The surface we are looking at belongs to pyridoxamine 5'-phosphate oxidase from Actinomycetes. It is mostly beta strand, with nonpolar side chains lying among charged ones, and a helical minibinder of 77 residues covers it. Every structure and binding outcome here is a computer prediction rather than a measurement.

Here is the target: MTGTGPAPASPPGTRMVALDRQESLRLLAGVPMGRVGLTQEALPVIRPANHLVTAEGDIIIRTHAGAALLSSATQSAVVVYEADRIDEAAHTGWSVMVTGRASRVTDPRLLSRYDAALTPWVSRDMEYVVRIPSEPVTGYRLER

And here is the starting binder: DKARTAYYKKLLTRLEKAAEKTEDRLAIPVLIAGVDEMLENTDDKKLRKRLKAQRKKLEEKAEEYPFSGPLAKLANQ

This is the structural model for those sequences.
Amino acid sequence: MTGTGPAPASPPGTRMVALDRQESLRLLAGVPMGRVGLTQEALPVIRPANHLVTAEGDIIIRTHAGAALLSSATQSAVVVYEADRIDEAAHTGWSVMVTGRASRVTDPRLLSRYDAALTPWVSRDMEYVVRIPSEPVTGYRLER
Amino acid sequence: DKARTAYYKKLLTRLEKAAEKTEDRLAIPVLIAGVDEMLENTDDKKLRKRLKAQRKKLEEKAEEYPFSGPLAKLANQ
């Protein structure tokens, strides 16, 4: 089920519309960057990341946030990934949020493929390629 | 064990305080993710009860303020 929350009452001429999974992933795939969030010592940590969306709907990112993943027994953590695009002049926009148990990508063939597709950061030291399965996904569009 | 449980109790107390103060729409789901991570790593019944209670509070907060942040600001204009 996508877009599960009821929209609050909007002012006349503006409303938020819940998006289904397919449209949410399409919008996410159309931008190169978002932000990954997880807890570190119980506090929220939110960091920018470049991403790509695979044909299977997985989110692949390169991020320093991988340090929390390395400290876990399974090298995984529950994370939130969000991207948006807001046009303030037109009062339109969208936001897509993915929650999932992220894990480090270690297969060299996948790393080579994903490194080629991701824009490199300034330094690759201390960054990890992380896979986030996209279940659940919530998305909203702001419409006039 | 006892050491792990004591550590998670300290973390949960910190998380409960952060949850009370947060107004960032991304922070709420991130805090829920943190609760879920702790739930997967502890068997202590009392601690799990506290974790589930905190998770419910966070879900309720998210529903009370579903549009906090940039999109909510634009939708309310």
């Amino acid at each position: 089920m996508t877009g599960t929350g009821p929209a609050p009452a909007s002012p006349p001429g503006t409303r938020m519309v819940a998006l289904d999974r397919q449209e949410s992933l399409r919008l996410l795939a159309g931008v190169p960057m978002g932000r990954v969030g997880l807890t570190q010592e119980a506090l929220p940590v939110i960091r920018p990341a470049n991403h790509l969306v695979t044909a299977e709907g997985d989110i692949i990112i390169r991020t320093h946030a991988g340090a929390a993943l390395l400290s876990s027994a399974t090298q995984s953590a529950v994370v939130v990934y969000e991207a948006d695009r807001i046009d303030e002049a037109a009062h339109t926009g969208w936001s897509v949020m993915v929650t999932g148990r992220a894990s480090r990508v270690t297969d060299p063939r996948l790393l080579s493929r994903y490194d080629a597709a991701l824009t490199p950061w300034v330094s690759r030291d201390m960054e990890y390629v992380v896979r986030i399965p996209s279940e659940p996904v919530t998305g909203y569009r702001l419409e006039r | 064990d006892k050491a792990r449980t004591a550590y998670y109790k300290k973390l949960l107390t910190r998380l409960e305080k952060a949850a009370e103060k947060t107004e960032d729409r991304l922070a709420i789901p991130v805090l829920i993710a943190g609760v879920d991570e702790m739930l997967e790593n502890t068997d202590d019944k009392k601690l799990r009860k506290r974790l589930k209670a905190q998770r419910k509070k966070l879900e309720e907060k998210a529903e009370e303020y579903p549009f906090s942040g940039p999109l909510a600001k634009l939708a309310n204009q």

All mutations are in the binder. Each mutant is made from, and compared with, the best sequence so far, which I call the working design.

We begin with proline 29 to isoleucine, glutamate 37 to tryptophan and leucine 74 to glutamine. On the target, the proline touches Val80 and Met97, the glutamate bonds with Arg101 and the Val78 backbone, and the leucine meets Glu88 and Leu142. Predicted affinity is about the same, so we keep the starting design. Ile29 inherits the proline's partners, Trp37 shifts to the target's Thr74, and Gln74 has no steady contact. Added packing elsewhere may offset the losses.

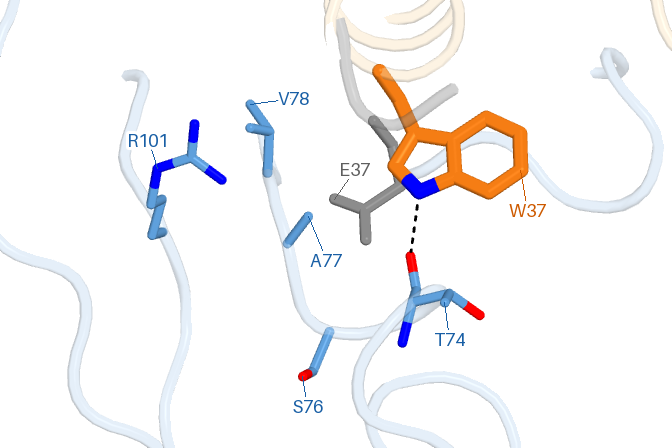
Glutamate 37 to tryptophan, with the old side chain gray, the new one orange, and target residues, including Thr74, Val78 and Arg101, blue. Dashes in these pictures mark polar contacts in a single prediction; the text counts only contacts that most of the models share.

Next come proline 29 to alanine, valine 30 to alanine and alanine 33 to proline. The original trio covers the target's Gly37, Leu38, Pro44, Val78, Val80 and Met97. Predicted binding hardly moves, and nothing is kept. Both new alanines lose the target's Val80, but Ala30 gains backbone hydrogen bonding to its Thr39, perhaps in compensation.

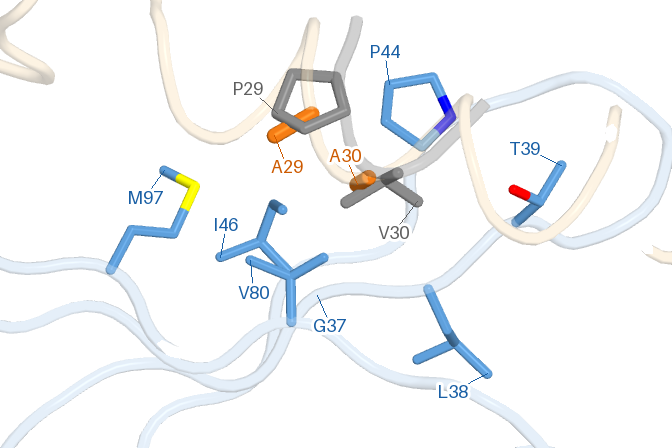
Valine 30 and proline 29 to alanine, near target Thr39, Val80 and Met97.

Now take leucine 26 to lysine with proline 29 to tyrosine. Both old residues touch the target's Val80 and Met97, and the leucine also reaches its Ile46 and Glu82. Predicted affinity stays level, and the working design stands. Lys26 still packs against the target's Glu82 and Met97, which may make up for approaching its like-charged Arg35. Tyr29 preserves the proline's contacts.

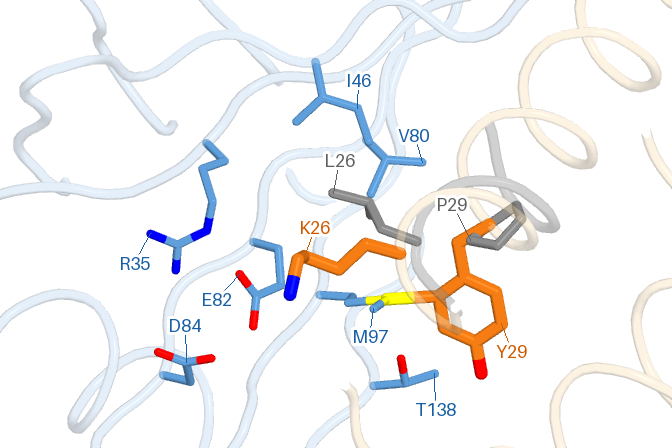
Leucine 26 to lysine and proline 29 to tyrosine, near target Arg35, Glu82 and Met97.

The next mutant combines leucine 26 to glutamate, valine 30 to isoleucine and leucine 31 to phenylalanine. Leu26 and Val30 share the target's Val80, while Leu31 only grazes its Thr39, Ala42 and Pro44. Predicted binding is stronger, and this becomes the working design. Glu26 forms a salt bridge with the target's Arg35, Ile30 reaches its Ile46, and Phe31 rests on its Pro44. Charge pairing and fuller packing could both help, but we cannot separate them.

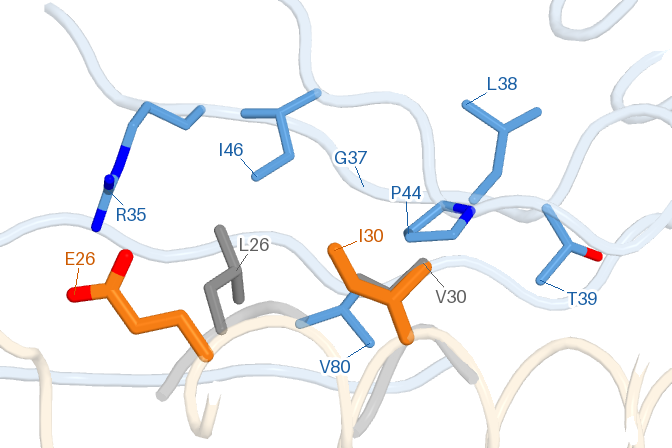
Valine 30 to isoleucine and leucine 26 to glutamate, near target Arg35, Pro44 and Ile46.

Further along the chain we have proline 66 to isoleucine, leucine 71 to alanine and alanine 75 to glutamine. Pro66 has no steady partner, Ala75 touches the target's Leu142, and Leu71 nestles among target residues including Met16, Ile86, Trp94 and Leu142. Predicted affinity decreases sharply, and we discard the mutant. It cannot be placed reliably on the target. Emptying the leucine's hydrophobic pocket is a plausible cause, though that mutation is not isolated.

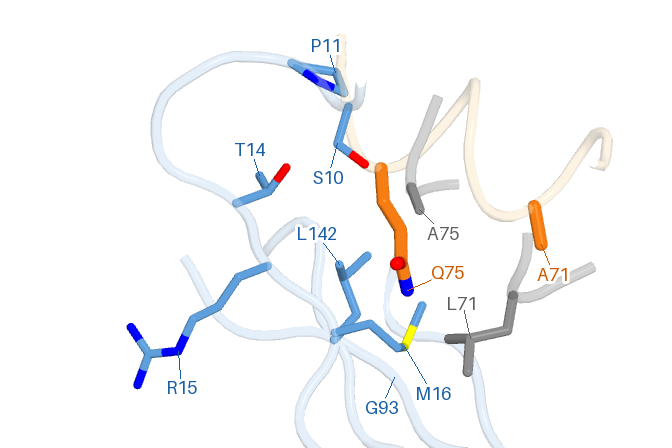
Leucine 71 to alanine and alanine 75 to glutamine, overlaid on the earlier pose near target Met16, Gly93 and Leu142.

Consider arginine 14 to histidine, alanine 27 to glycine and leucine 71 to glutamine. Arg14 makes a salt bridge and a hydrogen bond with the target's Glu41, Ala27 touches its Pro44, and Leu71 occupies the pocket just described. This mutant is predicted to bind far more weakly and is dropped. Its position is uncertain. A lost charge pair, a looser helix or a polar group in the pocket could each be responsible.

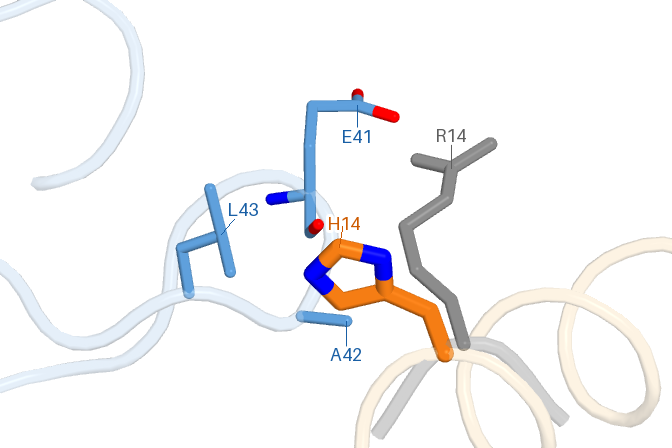
Arginine 14 to histidine, overlaid on the earlier pose near target Glu41, Ala42 and Leu43.

Leucine 15 to phenylalanine changes a residue that just brushes the target's Ala42. Predicted binding is much weaker, so leucine stays. No dependable binding arrangement emerges, and that slight contact does not explain why. The ring might disturb the binder's own packing.

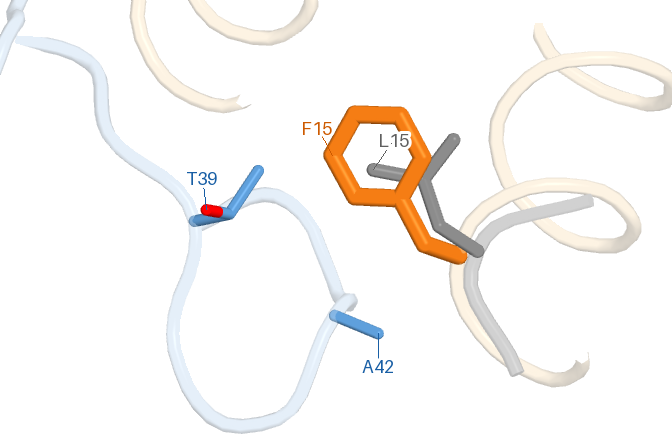
Leucine 15 to phenylalanine, overlaid on the earlier pose near target Thr39 and Ala42.

Glutamate 26 to tyrosine replaces the salt bridge partner of the target's Arg35. Predicted affinity decreases, and we retain glutamate. The tyrosine lies against the target's Arg35, Ile46 and Glu82, but its bulky ring apparently does not repay the lost charge pair.

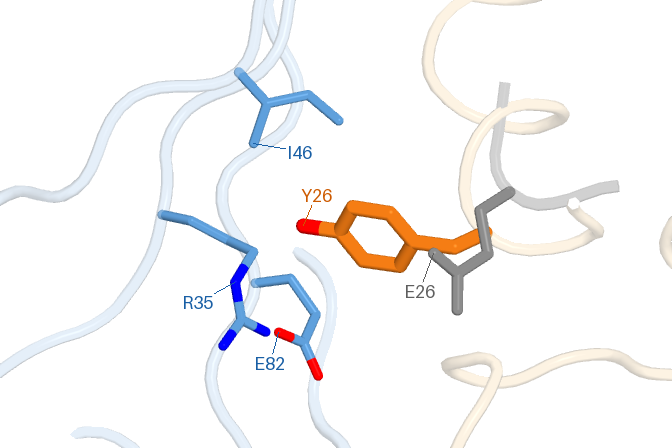
Glutamate 26 to tyrosine, near target Arg35, Ile46 and Glu82.

Glutamate 40 to tryptophan replaces the salt bridge partner of the target's Arg101. The mutant is predicted to bind more tightly, and Trp40 joins the working design. It packs against that same arginine, probably benefiting from the attraction between a broad aromatic face and a flat, positively charged group.

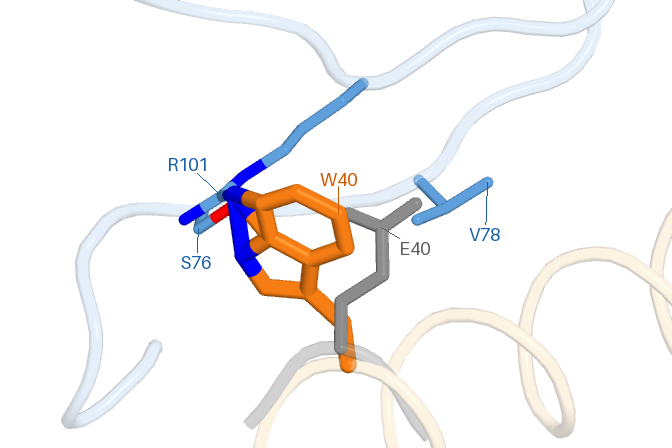
Glutamate 40 to tryptophan, near target Ser76, Val78 and Arg101.

One helical turn back is glutamate 37 to glutamine. The glutamate touches the target's Ala77 and Val78 and hydrogen bonds to the latter's backbone. Predicted binding is essentially unchanged, so Glu37 remains. Glutamine makes the same contacts, suggesting that the charge is dispensable here.

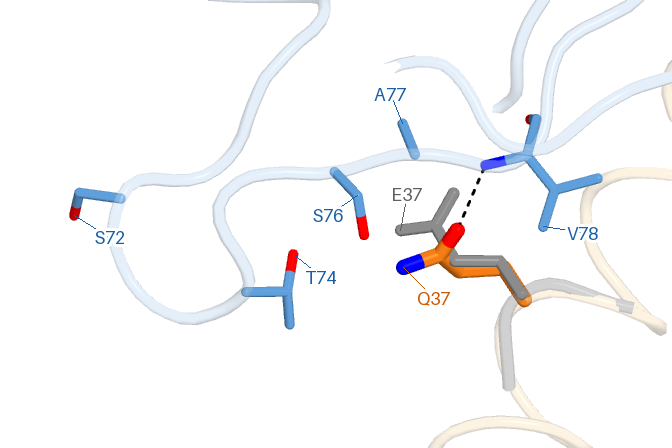
Glutamate 37 to glutamine, near target Ala77 and Val78.

Now we pair isoleucine 30 to phenylalanine with aspartate 36 to serine. Ile30 sits against the target's Gly37, Leu38, Pro44 and Ile46, and Asp36 against its Val78. There is a large decrease in predicted affinity, and neither mutation is kept. The binder has no well-defined placement. Since alanine, valine and isoleucine have all been accommodated at position 30, I suspect the ring is too big, although the serine may contribute.

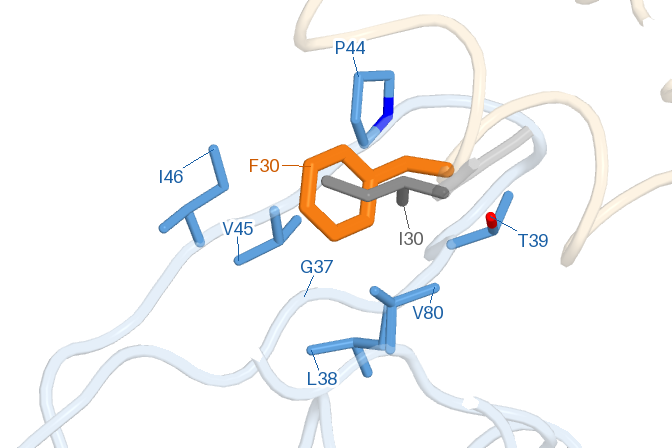
Isoleucine 30 to phenylalanine, near target Gly37, Leu38, Pro44 and Ile46.

What about proline 29 to isoleucine with alanine 33 to serine? Here Pro29 touches the target's Met97, and Ala33 its Val78 and Val79. Predicted binding is far weaker, leaving the working design as it was. The contacts offer little explanation: Ser33 keeps both valines and Ile29 adds the target's Val80. Ile29 was tolerated in an earlier combination, so suspicion falls on placing serine's hydroxyl against a nonpolar surface.

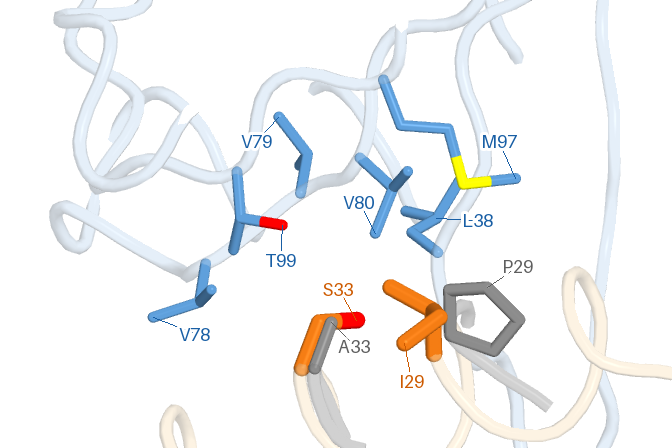
Alanine 33 to serine and proline 29 to isoleucine, near target Val78, Val79, Val80 and Met97.

Then we have glutamate 26 to leucine and proline 29 to methionine, whose old side chains meet the target's Arg35 and Met97 respectively. Predicted affinity increases, and both mutations go forward. Leu26 trades the salt bridge for packing on the target's Arg35, Ile46, Glu82 and Met97, while Met29 covers its Val80 and Met97. Together they probably bury this patch more fully. Notice that Leu26 is our starting residue, so the earlier gain need not have come from glutamate.

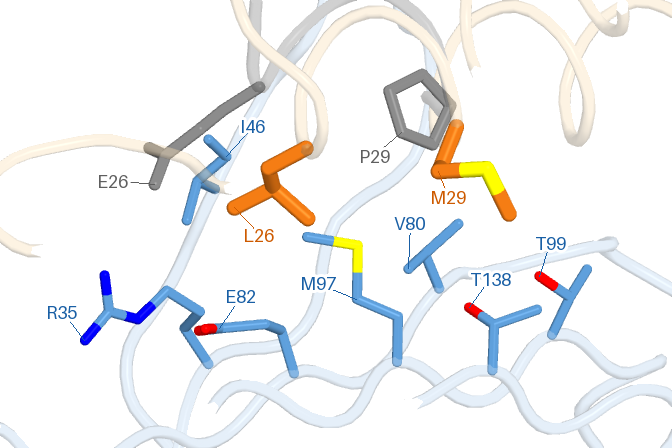
Glutamate 26 to leucine and proline 29 to methionine, near target Arg35, Ile46, Val80 and Met97.

Another mutant carries tryptophan 40 to glutamate and leucine 74 to isoleucine. Trp40 lies on the target's Arg101, and Leu74 on its Glu88, His91 and Leu142. It is predicted to bind more weakly, and we set it aside. Glu40 restores the salt bridge, while Ile74 loses the target's Glu88. Undoing the earlier tryptophan gain could be explanation enough, leaving the isoleucine's effect unclear.

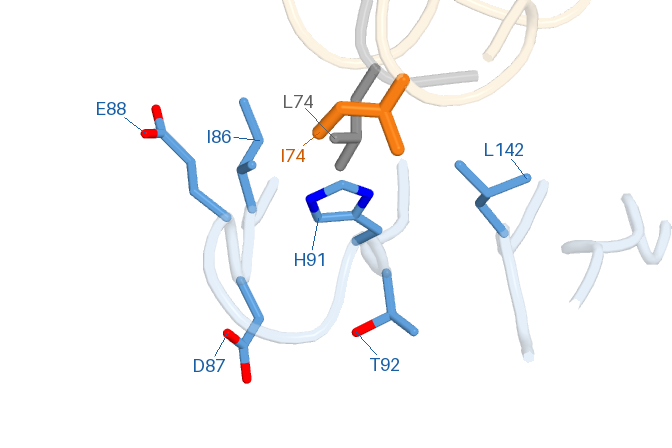
Leucine 74 to isoleucine, near target Glu88, His91 and Leu142.

Alanine 33 to tryptophan alters the residue facing the target's Val78 and Val79. Predicted affinity decreases steeply, so we keep alanine. No trustworthy complex is found, most likely because the helix lies too close to the strand to admit so large a side chain.

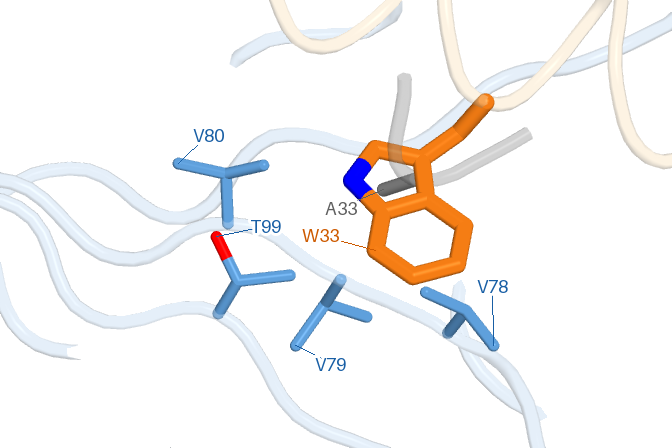
Alanine 33 to tryptophan, near target Val78, Val79 and Val80.

With leucine 26 to glycine, we return to the residue touching the target's Arg35, Ile46, Glu82 and Met97. Much weaker binding is predicted, and Leu26 stays. Glycine barely reaches the target's Met97, and the neighboring binder residue Arg25 loses packing too. Every other residue tried here offered packing or a charge pair; glycine offers almost nothing and may also loosen the helix.

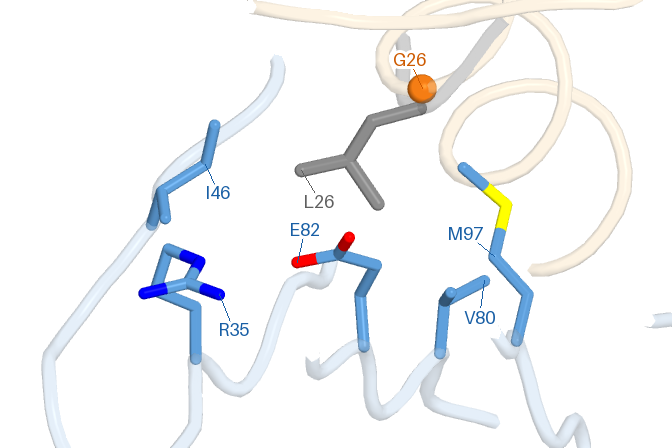
Leucine 26 to glycine, near target Arg35, Ile46, Glu82 and Met97.

Now take phenylalanine 67 to tyrosine with alanine 75 to glycine. Both old residues touch the target's Leu142, and Phe67 also meets its Met16 and Tyr140. Predicted binding is weaker, and the pair is not adopted. Tyr67 retains only the target's Met16, and Gly75 merely skims the surface. The added hydroxyl, the missing methyl group, or both may loosen this hydrophobic contact.

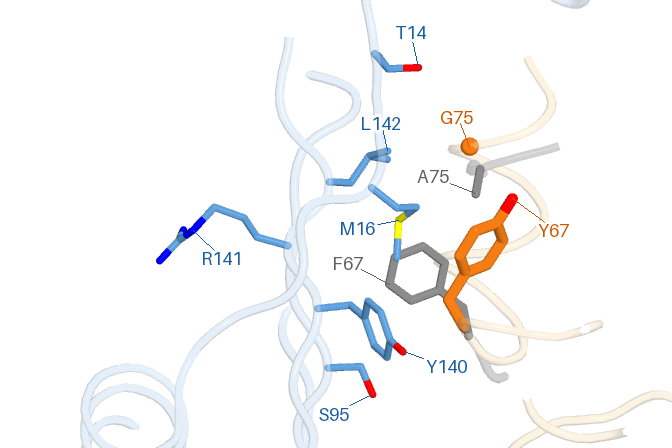
Phenylalanine 67 to tyrosine and alanine 75 to glycine, near target Met16, Tyr140 and Leu142.

The best design overall therefore carries proline 29 to methionine, valine 30 to isoleucine, leucine 31 to phenylalanine and glutamate 40 to tryptophan. It is predicted to bind far more tightly than the start, with a confidently modelled interface.

Here is its sequence: DKARTAYYKKLLTRLEKAAEKTEDRLAIMIFIAGVDEMLWNTDDKKLRKRLKAQRKKLEEKAEEYPFSGPLAKLANQ

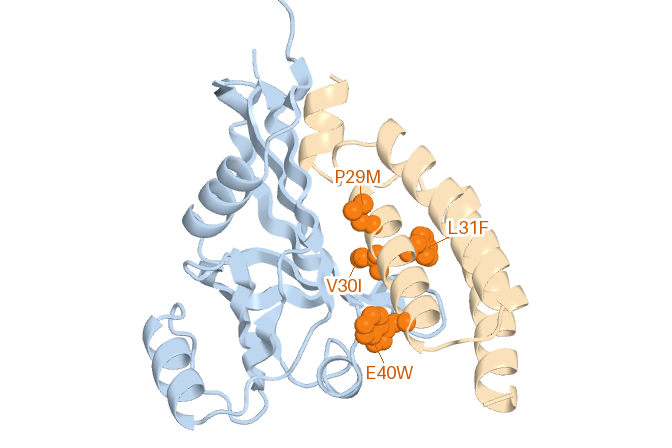
The final complex, with the target pale blue, the binder pale orange, and side chains that differ from the start as orange spheres.

So what does this target want? The predictions favor a binder helix with nonpolar side chains sized to the strands beneath it: leucine at 26, methionine at 29, isoleucine at 30 and phenylalanine at 31, though these gains came in combinations. They favor a small alanine at 33 and tryptophan at 40 against the target's Arg101, while either glutamate or glutamine serves at 37. On the flanks, they favor keeping the binder's Phe67, Leu71, Leu74 and Ala75 around the target's Leu142, and the binder's Arg14 beside the target's Glu41, although none of these was changed alone.

The clearest things to avoid are phenylalanine at binder position 15, glycine or tyrosine at 26, and tryptophan at 33. With less certainty, the predictions also argue against a ring at 30, a hydroxyl at 33 or 67, and a small or polar residue at 71.